Client: A phenylalanine sits between two glycines in a loop of my target, a DUF4410 domain-containing protein from Rhodanobacteraceae. My 64-residue minibinder is modelled against the surface that includes it.

Target: MRKTALVSAALLCGVFSVSHAADNNAAPSATVSVPAVVPFAQDAVIAGAVKRECQLGEKLSGFIKKYGQEKGVAVTQVASVGAGSAGRALVLEITDSVADGNAFLGHHTYTTVKGRLYQDGTEVGHFIGRRNSMGGAFGGFKGNCSVLGRTVKALGEDIAGWLARPGKDDMLGDLE

Starting binder: NEDEKYFDYMYEKYVKPKLKTKKAQKEFLEKEIKDMEKYKEKGEKVSELNYNMLKYQYKKYILN

The two are predicted to dock like this:
Amino acid sequence: MRKTALVSAALLCGVFSVSHAADNNAAPSATVSVPAVVPFAQDAVIAGAVKRECQLGEKLSGFIKKYGQEKGVAVTQVASVGAGSAGRALVLEITDSVADGNAFLGHHTYTTVKGRLYQDGTEVGHFIGRRNSMGGAFGGFKGNCSVLGRTVKALGEDIAGWLARPGKDDMLGDLE
Amino acid sequence: NEDEKYFDYMYEKYVKPKLKTKKAQKEFLEKEIKDMEKYKEKGEKVSELNYNMLKYQYKKYILN
């Protein structure tokens, strides 16, 4: 006397492939080459003493990298950048950096930078940017490097923001 | 001299357009120089570049 109960086992054969989460570091394809020292234009309006003492070219490059990192734009500092550079390359010039601090004639404390962004030798964007110092009246009797350093810090942030969404004929900073 | 080119540029661009007469320019430069010298006598920090600019401009555009 045997009654065999057939229990149908449902085979759940599920192979779940676990997808790896995308690594935030997996695709730094937006890396931009930036000069480690932003050069002055040949005819730049800037005092020789300011060129020698204020390290504006170095400071600007560092701020672009710093704010680029905060904005998701990877920046590589290189010795020089030209239109023929490989990959994404930002060609930069400081065209003027002036500080007179005279409230009676208006505040003339500002830095102006021009930039052109290239992708493998093809221009894909360009801008002109300017930042005024808000402390121009008080800057007339203070060290020029401190006042102009603040303009370069602000321009570094503006340029980093622009690199995330580059356009043509763009005006940055106080020119917006 | 690169600094002197800068000083001339600043004078032509920002001083002359707003101060149309040599008398007005002279009075402006004398006041600015006197104010900076007063701060220097008190031991205040001043921009030596801006002080040198004013002295150069006075010599070139007023005394010359």

Consultant: Every structure and binding effect here is computed rather than measured. Each step is compared with the baseline, the best design so far, and all mutations are in the binder.

Client: Would the p.Asp35Tyr variant bind less well than the starting design?

Consultant: No, it is predicted to bind far better, and becomes the baseline. Asp35, in helix 2, has no lasting contact. Tyrosine lies against the target's Ala103, Phe104, Phe138 and Phe141, the phenylalanine you mention. Its ring probably suits these two greasy loops better than a short, charged side chain. Binder residues Lys31 and Glu32 also gain contacts nearby.

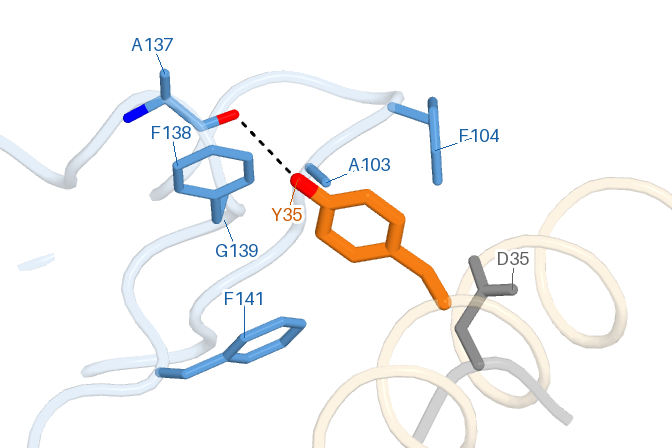
Position 35 with p.Asp35Tyr, the old side chain gray, the new one orange, and target residues including Phe104, Phe138 and Phe141 blue. Throughout, dashed lines are the polar contacts of just the one model drawn; the description keeps to bonds found in a majority of the models.

Client: After p.Glu32Asn, does binding go down?

Consultant: Yes, predicted binding goes down, so the baseline stays. Glu32, in helix 2, rests along target residues Asn102 to Phe104 and hydrogen-bonds to the backbone of Ala103 and Phe104. Asparagine keeps only the packing against Phe104, perhaps because it is too short in these surroundings.

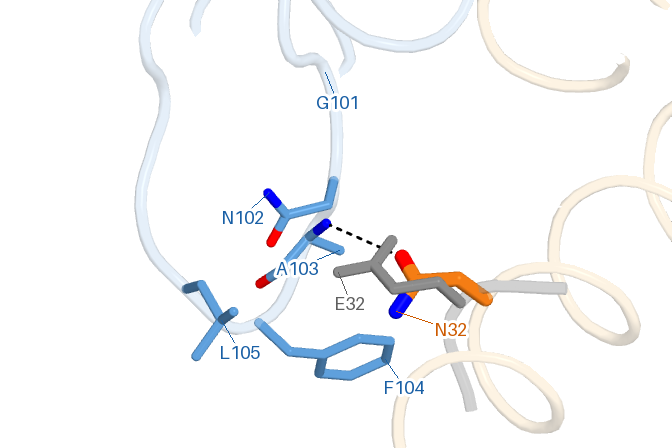
The p.Glu32Asn mutation beside target Asn102, Ala103 and Phe104.

Client: Is p.Tyr14Gly with p.Glu32His, p.Tyr39Arg and p.Asn50Glu something I'd regret ordering?

Consultant: Probably; predicted binding gets far worse. The original residues span all three helices, reaching target Tyr110, Ala103, Phe141 and Asn144 respectively. The variant has no reliable placement, so this step cannot single out a culprit.

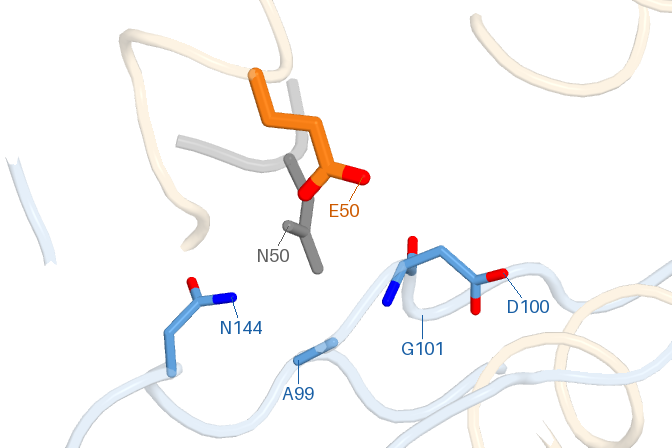
The p.Asn50Glu mutation, overlaid on the baseline pose, near target Asp100 and Asn144.

Client: Might p.Phe28Tyr, p.Tyr35Gln, p.Ser47Thr and p.Leu54Gln together give poorer binding?

Consultant: Yes, much poorer binding is expected. Gln35 loses the ring's hydrophobic contacts, and Thr47 trades a hydrogen bond to target Asn144 for one to the Gly140 backbone. Tyr28 adds a bond to target Asn102, which position 54 stops grazing. Losing the ring is a plausible cause, but it isn't isolated.

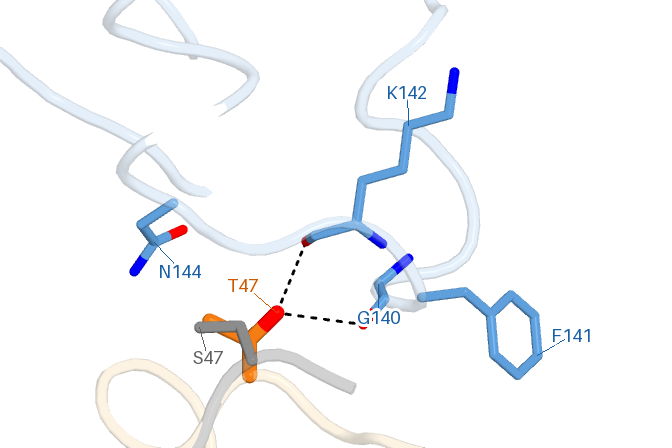
The p.Ser47Thr mutation beside target Gly140, Phe141 and Asn144.

Client: Could p.Tyr14Gly alone give a tighter hold?

Consultant: No, the predicted hold is far looser, with no dependable binding geometry. Tyr14, in helix 1, leans on target His108 and hydrogen-bonds to Tyr110. Glycine removes that side chain and tends to destabilize helices; either effect could matter.

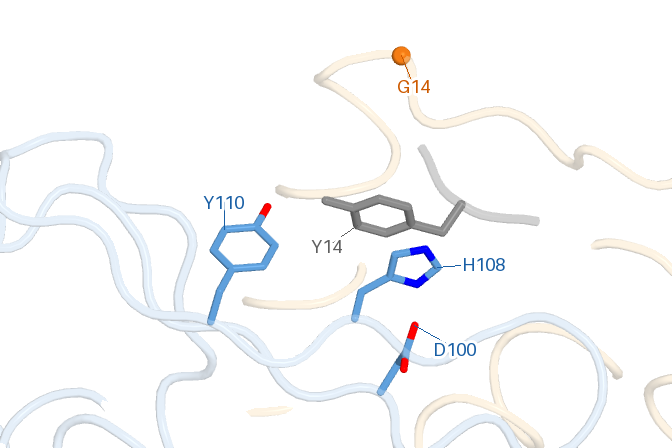
The p.Tyr14Gly mutation, overlaid on the baseline pose, near target His108 and Tyr110.

Client: Would the p.Asp3Pro variant bind less well than the baseline?

Consultant: Yes, far less well in the prediction, which leaves its position uncertain. Asp3, early in helix 1, hydrogen-bonds to the backbone of Gly48 and Ala49 at the start of a target helix, and forms a salt bridge with target Arg52. Aspartate suits the exposed amide groups at such helix ends, and proline presumably cannot replace that cap.

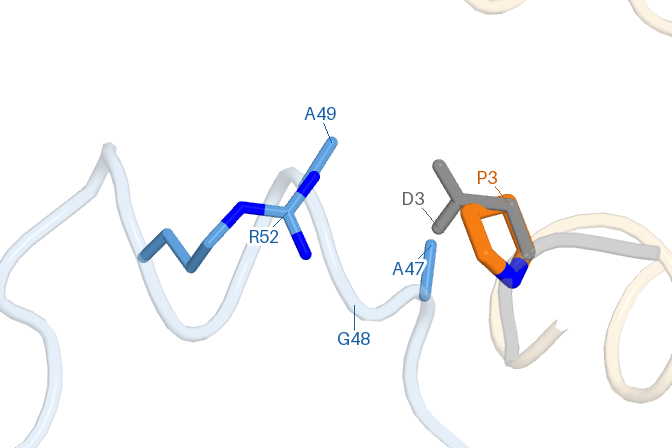
The p.Asp3Pro mutation, overlaid on the baseline pose, near target Gly48, Ala49 and Arg52.

Client: After p.Tyr6Phe, p.Val15Ala, p.Leu19Tyr and p.Val46Ile, does binding drop?

Consultant: No, predicted binding stays about level, and the baseline is kept. Phe6 retains the packing against target Val45, Ile46, Ala47 and Val98 but loses the hydrogen bond to the Ala99 backbone. Binder positions 15 and 19 shift from target Leu105 to Phe104, and Ile46 only brushes target Phe141. The hydroxyl at position 6 may be dispensable, though gains could be masking losses.

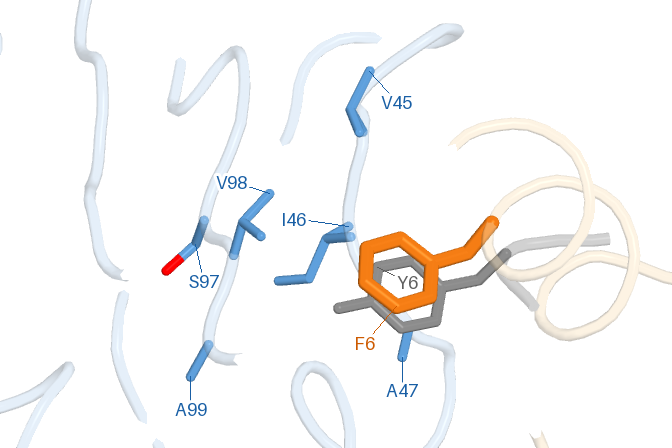
The p.Tyr6Phe mutation among target Val45, Ile46, Val98 and Ala99.

Client: Would I regret ordering p.Tyr39Arg alone?

Consultant: Probably; modelled binding gets worse. Tyr39, in helix 2, rests against target Phe141, whereas arginine finds no stable partner. The binder's Tyr35 also loses touch with target Phe138. A flexible, charged side chain seems a poor substitute beside this aromatic patch.

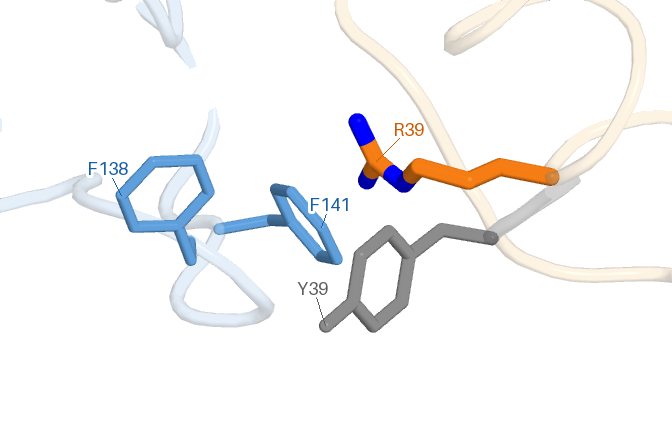
The p.Tyr39Arg mutation near target Phe138 and Phe141.

Client: Might a variant with p.Tyr6Arg, p.Leu19Ile, p.Lys31Glu and p.Tyr35Lys bind more poorly?

Consultant: Yes, far poorer binding is expected, and no convincing complex emerges. In the baseline, Leu19 and Lys31 touch target Leu105 and Phe104, while both tyrosines cover hydrophobic patches. Putting charges on those patches is probably costly, though the four effects cannot be separated.

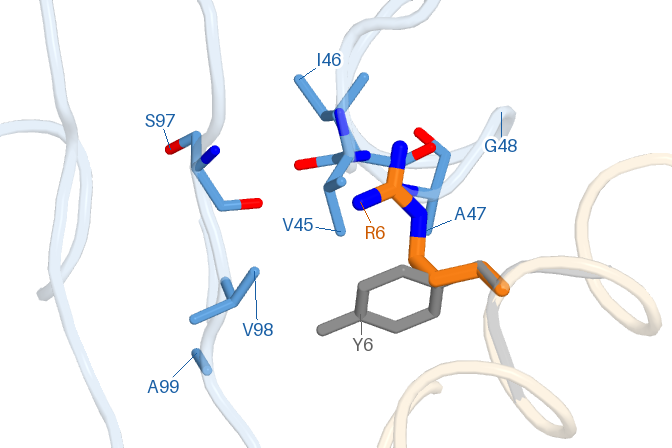
The p.Tyr6Arg mutation, overlaid on the baseline pose, near target Val45, Ile46 and Val98.

Client: Could p.Lys45Gln tighten the hold?

Consultant: No, the computed hold stays similar, so it isn't carried forward. Lysine and glutamine alike only skim target Phe141 from this binder loop, which may be why the charge matters little.

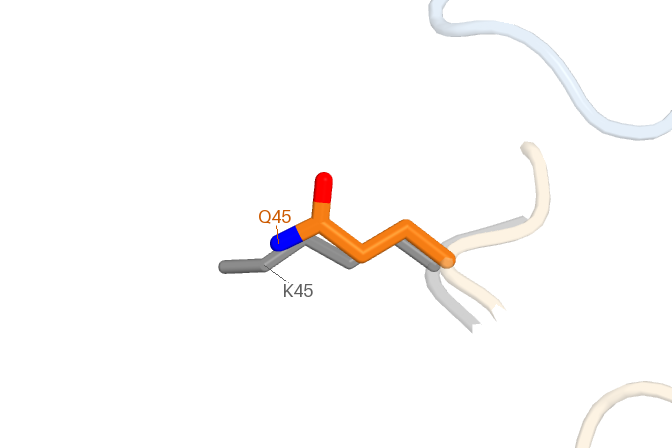
The p.Lys45Gln mutation, with no target residue close enough to draw.

Client: Would combining p.Asp3Glu, p.Glu32Pro, p.Tyr35Phe and p.Lys45Leu weaken binding?

Consultant: Yes, predicted binding is far weaker, with no trustworthy arrangement. Proline removes Glu32's hydrogen bonds to the target backbone and may distort helix 2, while a longer side chain at position 3 may fit the target's helix end badly. Neither explanation is isolated, and Phe35 and Leu45 cannot be judged separately.

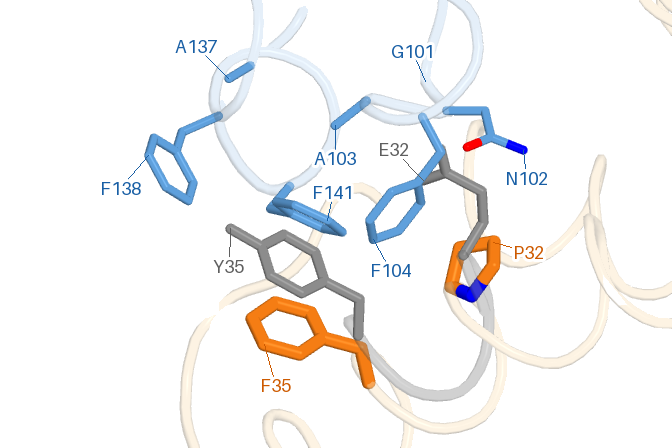
The p.Glu32Pro and p.Tyr35Phe mutations near target Ala103, Phe104, Phe138 and Phe141.

Client: After p.Leu49Gly, does binding fall?

Consultant: Yes, it falls sharply in the prediction, and the binder's placement becomes unclear. Leu49, in helix 3, touches target Ala47 and Asn144, linking two parts of the site. Glycine probably leaves a gap there and may loosen the helix.

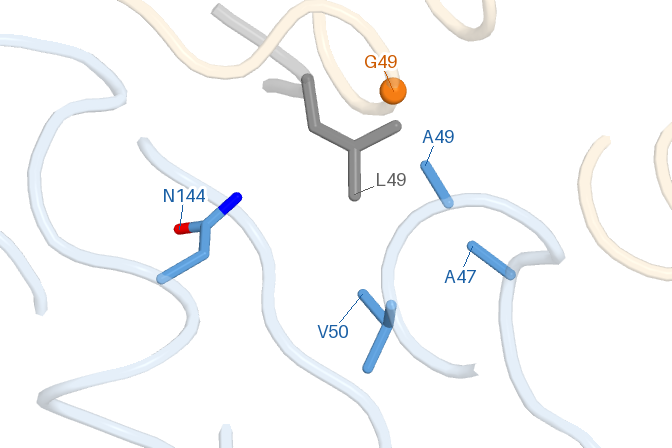
The p.Leu49Gly mutation near target Ala47, Val50 and Asn144.

Client: Is p.Asp3Gly with p.Lys31Asn, p.Tyr35Gln and p.Lys45Gln an order I'd regret?

Consultant: Probably; expected binding is far worse, and the new contacts cannot be read reliably. The binder gives up Asp3's helix cap and Tyr35's ring, and alters Lys31 beside target Phe104. Earlier steps point toward the first two, without apportioning the loss.

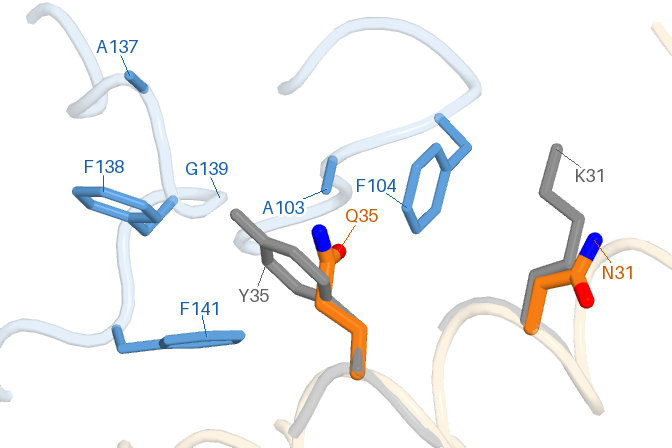
The p.Tyr35Gln and p.Lys31Asn mutations, overlaid on the baseline pose, near target Phe104, Phe138 and Phe141.

Client: Might p.Tyr14Phe, p.Leu19Gln, p.Glu32Asn and p.Met36Tyr together give poorer binding?

Consultant: No; this variant is expected to bind better, and all four mutations join the baseline. Tyr36, in helix 2, keeps methionine's contact with target Phe141 and adds packing and a backbone hydrogen bond at Gly101. Phe14 loses its hydrogen bond but nestles against target Val98, His108 and Tyr110. Gln19 lets go of target Leu105.

Asn32, unfavorable alone, here bonds to the target's Ala103 backbone, so its effect may depend on its neighbours, or simply be outweighed. Tyr36 is an appealing explanation, but no single mutation can take the credit.

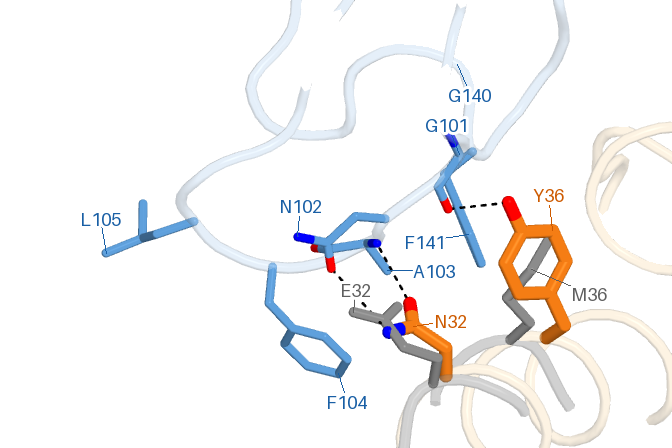
The p.Glu32Asn and p.Met36Tyr mutations beside target Gly101, Ala103, Phe104 and Phe141.

Client: Could p.Ser47Leu give the binder a tighter hold?

Consultant: No, a far looser hold is predicted. From its loop, Ser47 hydrogen-bonds to target Asn144 and pairs backbone to backbone with Phe141. Leucine keeps only the contact with target Gly143, and the binder's Tyr36 loses its contacts with Gly101 and Phe141. This spot seems to need a small polar residue.

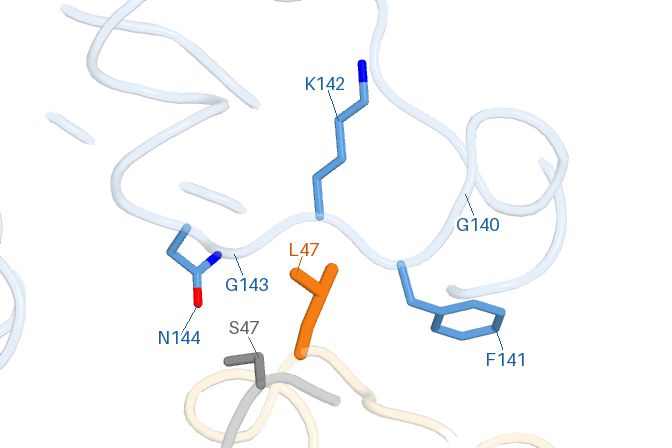
The p.Ser47Leu mutation beside target Phe141, Gly143 and Asn144.

Client: Would the p.Asn50Leu variant bind less well than the baseline?

Consultant: Yes, far less well by prediction, with no credible docking. Asn50, in helix 3, touches target Gly101 and hydrogen-bonds to Asn144 and the Gly140 backbone. Leucine is similar in size, but its side chain cannot make those bonds, which likely explains the loss.

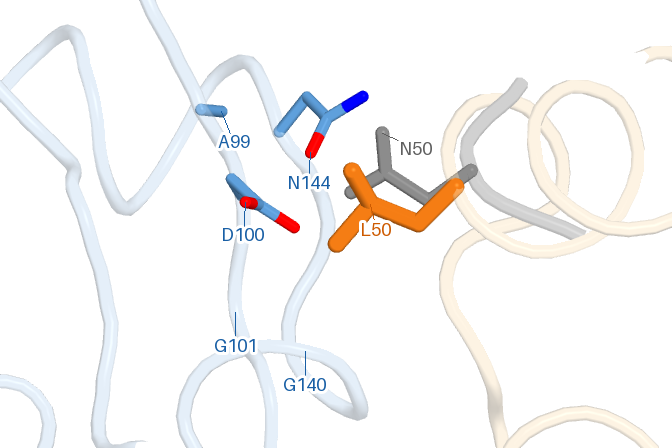
The p.Asn50Leu mutation near target Gly101, Gly140 and Asn144.

Client: Which design comes out best overall?

Consultant: The one carrying p.Asp35Tyr plus p.Tyr14Phe, p.Leu19Gln, p.Glu32Asn and p.Met36Tyr. It is predicted to bind far better than the start, with a confidently modelled interface.

Final binder: NEDEKYFDYMYEKFVKPKQKTKKAQKEFLEKNIKYYEKYKEKGEKVSELNYNMLKYQYKKYILN

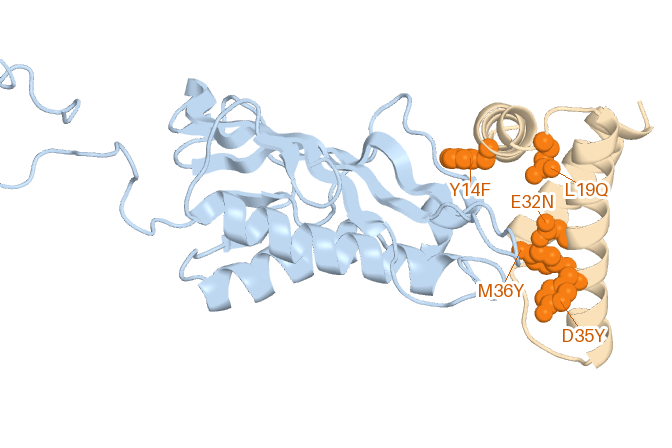
The whole final complex, with the target pale blue, the binder pale orange and side chains that differ from the start as orange spheres.

Client: So what does this target want from a binder?

Consultant: The predictions favor aromatic cover for the target's Phe104, Phe138 and Phe141. Tyrosine at binder position 35 has the clearest support, followed by Tyr39, while Tyr36 is supported only in combination. They also favor rings at binder positions 6 and 14, facing the target's Val45 and His108 regions, and leucine at 49 against target Ala47.

Around that packing, they favor short polar side chains on the binder: Asp3 to cap the target helix, and Ser47 and Asn50 to bond with the target's Asn144 and the loop before it. Position 32 appears to need a side chain that bonds to the target's Ala103 backbone, whereas position 45 accepts lysine or glutamine. Avoid charges in place of the interface rings, glycine or proline at helical contact positions, and hydrophobic replacements for Ser47 or Asn50.